# Fitting a helical minibinder to HybE

How can a small helical protein cover exposed hydrophobic side chains while also satisfying the acids, hydroxyls and backbone groups among them? That is the problem at this site on HybE, a [NiFe]-hydrogenase assembly chaperone from Methylocystis echinoides. All structures here, and all verdicts on whether a change helps, harms or maintains binding, are computed rather than measured.

Target sequence: MNDDAARAIGAQLAEIYRRIWTVSMRDVPICNAALEVEAVGFRAYGRAAVGIVLTPWFMNLVIVDSVRESNLPAGIGAMTSVALPAGEVECVGAWLDGFGLLRACSLFSPMFDFAEMAVARTVAEEAMKALFVRPPGSESPDSPAGVGRRALLTGRLRHDEEILS

Starting binder: MSEAKKIMKKKLEELLEEIKKNPLTKKEQRNLFIEVLLEIKEELKDDEEGQKIIRQMFNFFFFKLIQGDNFEKIIEEILNIFLGR

Here is the predicted structure of the unmutated complex.
């Protein structure tokens, strides 16, 4: 896996979810029609592509192995722990038609907290930066940084918080 | 089982019974499911572990909704995956 391949995977996912938005999700009451589908910050990490997919109904961290295992239908709904530079994240396995197996960790579901796409994109960009920064144990937990690793892991991205676990 | 998980389980089991009891359309079942998840999210708004779990439930629900799965089956799967039935 290299960064160009990871970016291409992000673009492929965005195209698939954009079609899902148009065909299936527009009439779901909790979708935020102020938002669009976008892949953010896809890069190589070991053998995987890692990035965020934004949609009108979720913001997900997505992990895609370079060797997609077509023999893992039992991977759907499976919870696994994935080690990123900032710490471990719990992910759920999913199968996406036309793509294959991926693992996802939801950062926001639903997307009501975002009044506009530019804000959602900025949050996703900051989340990717935070997930790829050294563990907070080497820095003060009182850092004023916008999106902290603890907020991402605990799901309180829009709230200032001092959480040690 | 945490208190957050007990609340989630109770509400989802009540939803399952409501769906079995009443002849609801797919749209009505979808909307009722969404309402229950939003109730859980609000009730657990100060519970960080609970917020993480409810986000994952929403995400899984959306994924299964796109696949057109039966809502009784989706609720059973959520109970198994997230709440250790």
């Amino acid at each position: 896996m290299n960064d160009d391949a990871a970016r291409a995977i992000g673009a492929q996912l965005a195209e698939i979810y954009r079609r899902i938005w148009t065909v299936s999700m527009r009439d779901v009451p909790i979708c935020n029609a102020a938002l669009e589908v976008e892949a953010v910050g896809f890069r190589a990490y070991g053998r995987a592509a890692v990035g965020i997919v934004l949609t009108p109904w979720f913001m997900n961290l997505v992990i895609v192995d370079s060797v997609r295992e077509s023999n893992l239908p039992a991977g759907i709904g499976a919870m696994t722990s994935v080690a990123l530079p900032a710490g471990e994240v719990e992910c759920v396995g999913a199968w996406l038609d036309g793509f294959g197996l991926l693992r996802a960790c939801s950062l926001f579901s639903p997307m009501f907290d975002f009044a506009e796409m530019a804000v959602a994109r900025t949050v996703a960009e900051e989340a990717m930066k935070a997930l790829f920064v050294r563990p907070p144990g080497s820095e003060s937990p009182d850092s004023p940084a916008g999106v902290g690793r603890r907020a991402l892991l605990t799901g309180r991205l829009r709230h200032d918080e001092e959480i040690l676990s | 089982m945490s208190e957050a998980k007990k609340i989630m389980k109770k509400k989802l089991e009540e939803l399952l019974e409501e769906i079995k009891k009443n002849p609801l359309t797919k749209k009505e079942q979808r909307n009722l499911f969404i309402e229950v998840l939003l109730e859980i999210k609000e009730e657990l708004k100060d519970d960080e572990e609970g917020q993480k779990i409810i986000r994952q439930m929403f995400n899984f629900f959306f994924f299964k909704l796109i696949q057109g799965d039966n809502f009784e089956k989706i609720i059973e799967e959520i109970l198994n995956i997230f709440l250790g039935r």

Binder helix 2 initially lies against the target loops carrying D27, V28, I30 and P110. Helix 3 reaches from the target's helical I20 and M25 to strand residues such as A94 and S106, while helix 4 meets G77, M79 and V92. Each mutant is made from the working design, the best binder so far, and compared with it.

## Q56A/L65A

What follows from two alanines in helix 3? Q56A/L65A ranks far worse, and the binder cannot be placed reliably. Q56 hydrogen-bonds to the backbone of target E90 and S106, while L65 grazes M25 and V28. Alanine lacks both the amide and the reach, but either loss could be responsible.

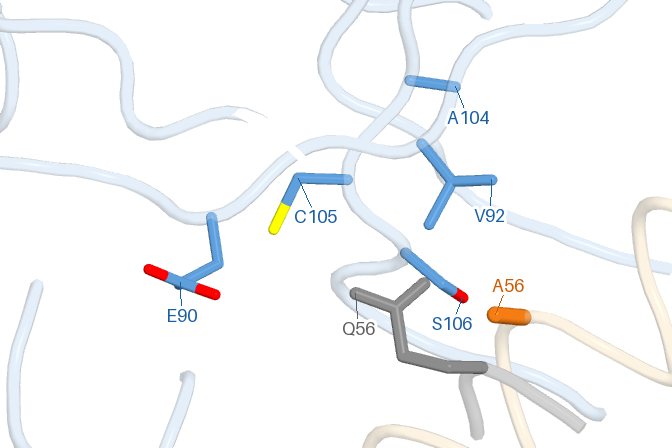
Q56A, with the old side chain gray, the new one orange, and target residues including E90, V92 and S106 blue. In every panel, a dashed line is a polar contact in that particular model; the description keeps to bonds found in a majority of the models.

## L38R/F58A

How does L38R/F58A fare? It comes out far behind in the prediction, with no dependable binding arrangement. Alanine removes the helix 3 ring that rests on target S109 and P110. In helix 2, arginine brings charge to a position skirting the target's nonpolar I30, P110 and F112, plausibly a further cost.

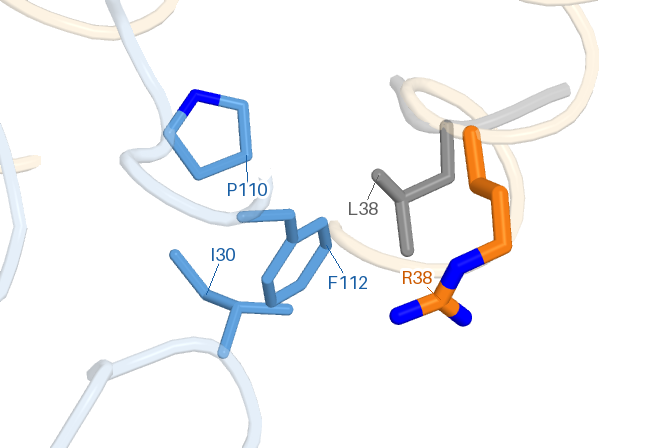
L38R, overlaid on the earlier pose, near target I30, P110 and F112.

## R30V/F63V

What does valine do at positions 30 and 63? R30V/F63V is a far poorer predicted binder, of uncertain placement. Binder R30 holds target D27 by a salt bridge and a backbone hydrogen bond, and F63 lies against target A94 and L96. Valine cannot supply those polar bonds and may be too short to replace the ring.

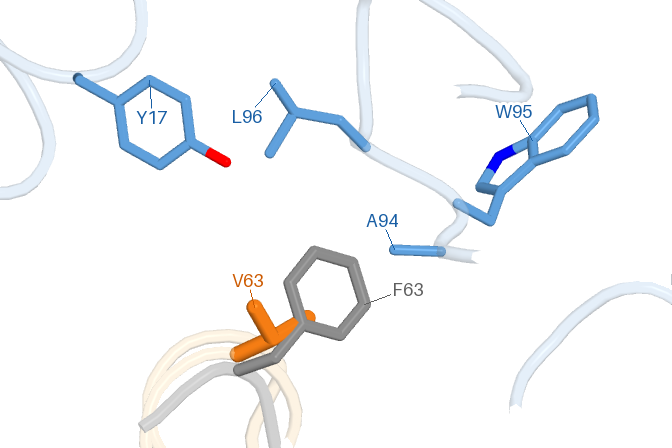
F63V, superimposed on the earlier pose, with target Y17, A94, W95 and L96.

## R30F/F62D

Where does R30F/F62D rank? It ranks worse and adopts a different pose. F30 meets target I76 instead of D27 and V28. Where F62 covers target M25, I30 and W57, D62 only brushes Y17, A94 and W95. The cost of burying a carboxylate in the original hydrophobic patch may contribute to the move.

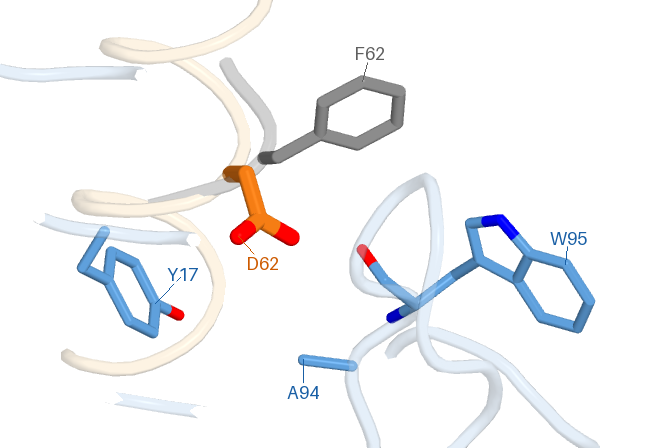
F62D near target Y17, A94 and W95, with the old binder laid onto the new pose.

## K27F/R55A/F62R

How does the binder respond to K27F/R55A/F62R? The modelled interface deteriorates sharply, leaving no trustworthy pose. The substitutions remove K27's charge pairing with target D27, R55's hydrogen bonds to the target backbone at S106 and G155, and F62's hydrophobic ring. Their separate costs cannot be untangled.

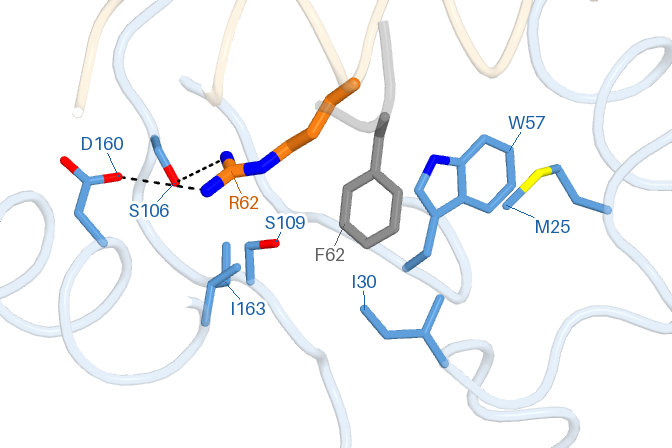
F62R with target residues including M25, I30 and W57.

## F58R/I66E

What happens with two new charges in helix 3? F58R/I66E is far inferior by the score and finds no convincing position on the target. F58 normally sits against target S109 and P110, and I66 against I20 and M25. These largely nonpolar partners probably offer little compensation for stripping water from charged groups.

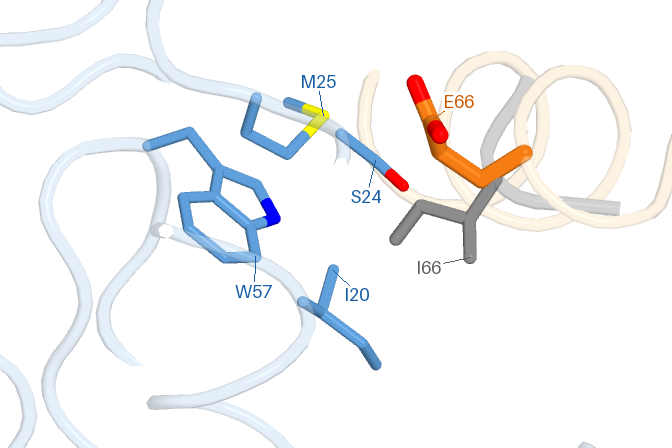
I66E, placed on the earlier pose, beside target I20, S24, M25 and W57.

## K27N/E48Y/I66V

What is the effect of K27N/E48Y/I66V? It ranks about the same, so the starting binder remains the working design. N27 gives up the salt bridge to target D27, and V66 keeps target I20 but loses M25. Meanwhile Y48 settles against target T154, and binder N59 gains a hydrogen bond to S109. The losses may be minor, or offset by the gains.

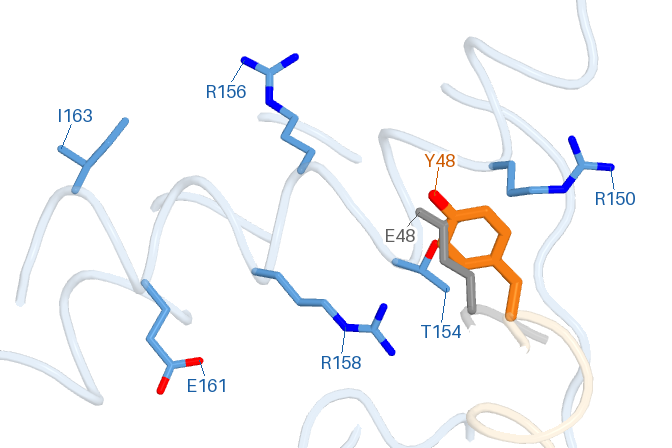
E48Y among target residues including T154, R156 and R158.

## L65Y

How does tyrosine compare with leucine at position 65 of helix 3? L65Y comes out far ahead in the prediction and becomes the working design. Leucine hardly reaches target M25 and V28, whereas tyrosine rests against M25. Aromatic rings pair well with methionine, a likely reason for the gain from this lone substitution. Binder R55 and F62 also pick up target S109 and V28, respectively, although Q56 loses its bond to the E90 backbone.

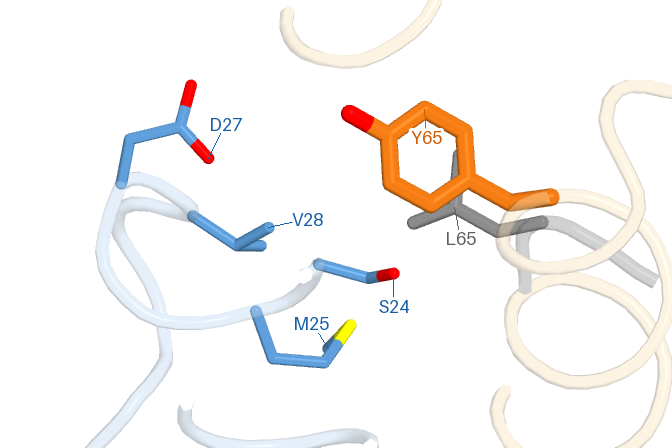
L65Y beside target S24, M25, D27 and V28.

## N31D/F62L

Where does N31D/F62L stand? It comes out roughly level and is not kept. D31 in helix 2 touches target P29 as asparagine does. L62 retains target M25 and W57 but loses V28 and I30, and binder Y65 slips off M25. A smaller hydrophobic residue thus seems tolerable at 62, and the M25 contact may not be the whole of Y65's benefit.

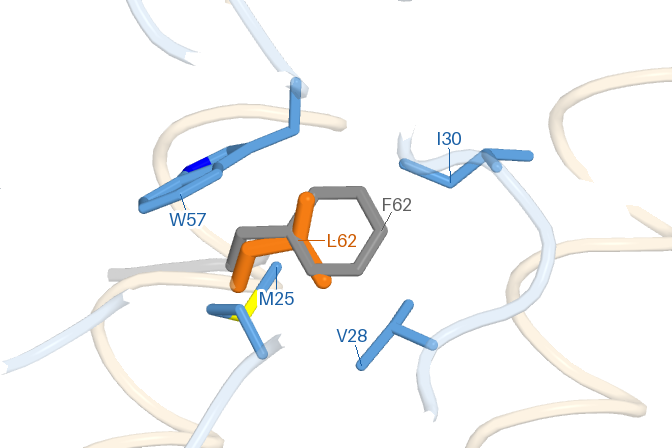
F62L with target M25, V28, I30 and W57.

## E48Q/Y65R

What comes of E48Q/Y65R, at opposite ends of helix 3? The mutant ranks far worse. In the working design, E48 bonds to target T154 and pairs with R156, whereas neutral Q48 merely skims G155. R65 makes only glancing contact around target M25, and binder R30 loses its backbone bond to D27. Losing either the acid or the ring could matter.

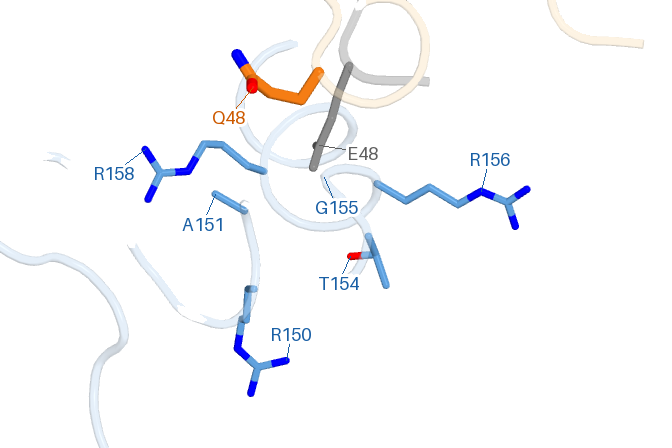
E48Q near target residues including T154, G155 and R156.

## K41Y/K52R

What if two lysines are replaced, as in K41Y/K52R? The modelled interface improves, and both substitutions are carried forward. Y41 in helix 2 keeps the contact with target P110, while R52 in helix 3 abandons the salt bridge to E90. Binder I34 gains target V28 and P29, and binder F58 moves from S109 and P110 to I30. This nonpolar repacking may explain the gain, though neither substitution can be credited alone.

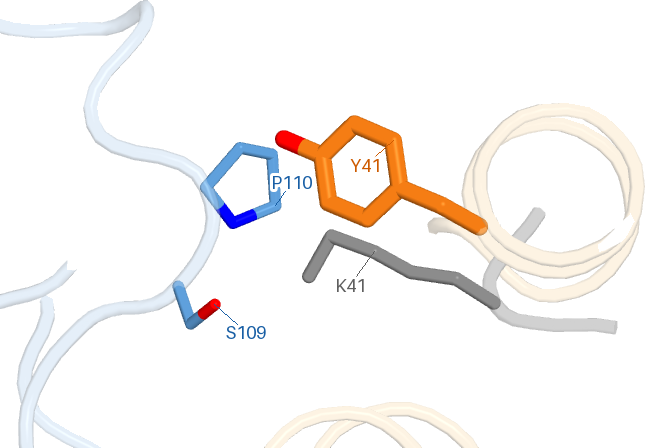
K41Y beside target S109 and P110.

## R52S/R55N/F60R

How does helix 3 take R52S/R55N/F60R? The result is a poorer predicted binder. Position 52 has little contact to lose, but N55 keeps only target S106, giving up arginine's reach to F108, S109 and G155. R60 trades ring packing at target G77 for a backbone hydrogen bond. That bond, and another from binder Y65 to the S24 backbone, apparently fail to cover the losses.

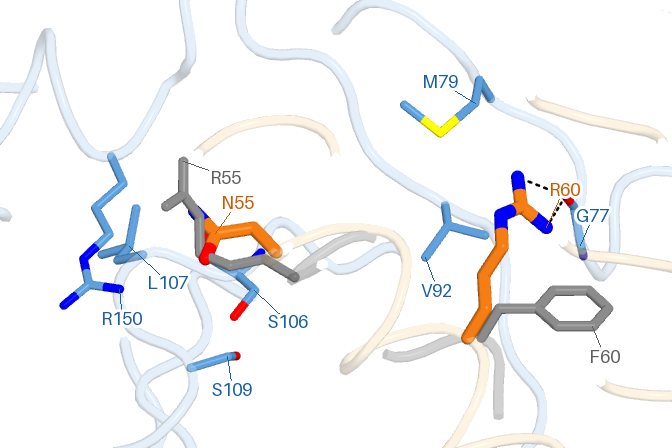
R55N/F60R with target residues including G77, S106 and S109.

## D47S/F63Q

What does D47S/F63Q do to the ranking? It comes out behind, with a shifted pose. Loop position 47 makes no lasting target contact in either form. F63 nestles among target A94, L96, L102 and A104, while Q63 just grazes A94, and binder K27 loses its salt bridge. A polar amide in this hydrophobic patch is the likelier cause.

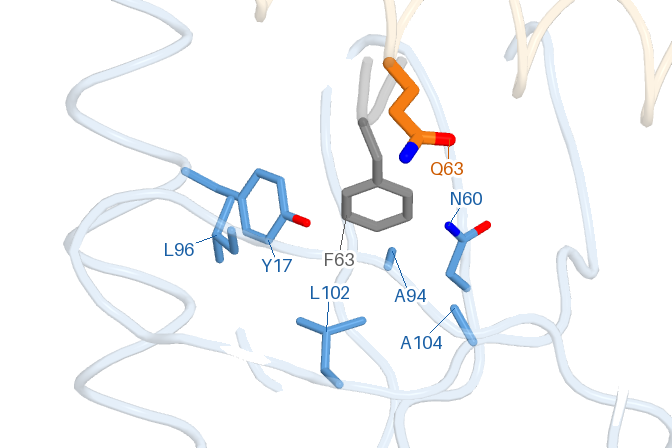
F63Q amid target residues including A94, L96, L102 and A104.

## Y41R/E48P/F63M

How does Y41R/E48P/F63M compare? It is superior by the score and becomes the working design. R41 still meets target P110. P48 loses the salt bridge to target R156, but sits at the start of helix 3, where proline is generally tolerated. Flexible, nonpolar M63 lies against target A94 and W95. The pose shifts, restoring binder R30's backbone bond to D27 and bringing Q56 onto target V92, while I34 loses some packing. No single substitution can be assigned the gain.

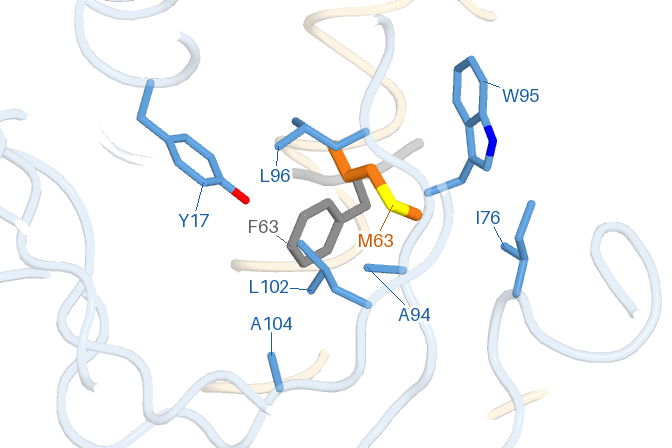
F63M with target residues including A94, W95 and L96.

## I34F/Q67Y

What do two more aromatic rings bring? I34F/Q67Y ranks worse. F34 adds target V28 to its I30 contact, and Y67 in helix 3 reaches target D97 and bonds to its backbone. However, binder F62 loses V28 and Y65 loses M25. The added bulk may disturb existing packing, but the contacts do not clearly explain the result.

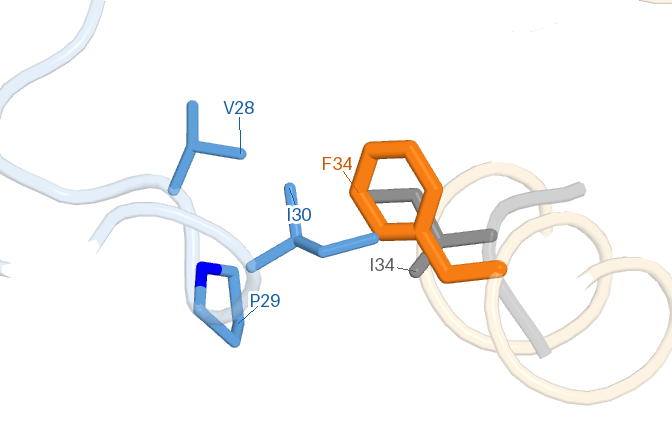
I34F beside target V28, P29 and I30.

## L38V/F62Y/Y65S

What is the outcome of L38V/F62Y/Y65S? The modelled interface deteriorates greatly. V38 no longer reaches target F112, and S65 lacks any consistent target contact. Y62 keeps target M25, I30 and W57, though not V28, and binder N59 loses its bond to S109. The shortened side chains are plausible causes, as is the new hydroxyl at 62.

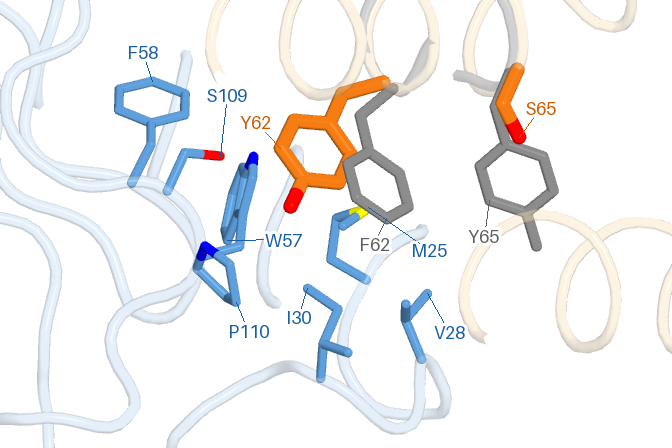
F62Y/Y65S with target residues including M25, V28, I30 and W57.

## What this target wants from a binder

The best design overall carries K41R/E48P/K52R/F63M/L65Y relative to the start. It ranks far better than the starting binder, and its interface is predicted with confidence.

Final binder: MSEAKKIMKKKLEELLEEIKKNPLTKKEQRNLFIEVLLEIREELKDDPEGQRIIRQMFNFFFMKYIQGDNFEKIIEEILNIFLGR

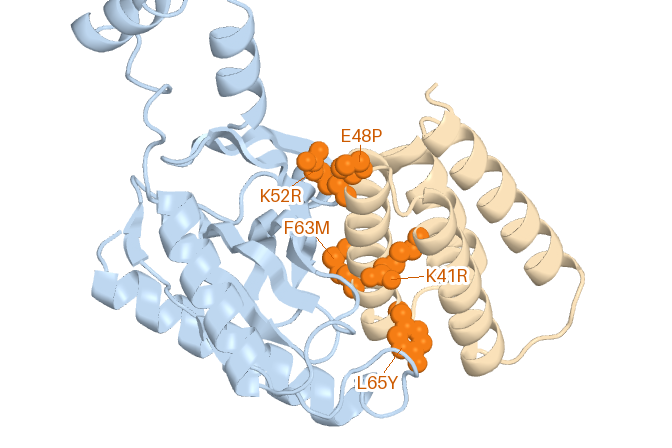
The final complex, with the target pale blue, the binder pale orange and the side chains that differ from the start as orange spheres.

The predictions favor a hydrophobic face on binder helix 3. The clearest preference is tyrosine at 65, beside target M25. Evidence from combined substitutions supports phenylalanine or leucine at 62 against target M25 and W57, methionine or phenylalanine at 63 against A94, and isoleucine or valine at 66 against I20.

Around that face, the favored designs keep binder F58 for packing, R30 for pairing with target D27, and R55 and N59 for hydrogen bonds around target S106. Binder position 41 accepts lysine, tyrosine or arginine against target P110, and the salt bridges from binder positions 27, 48 and 52 appear dispensable.

The predictions disfavor mutants with charge at 62, 65 or 66, a polar amide at 63, or much smaller side chains at 30, 55, 58, 63 or 65, although each of these comes with other substitutions. Extra bulk or hydrogen bonds do not by themselves ensure better predicted binding.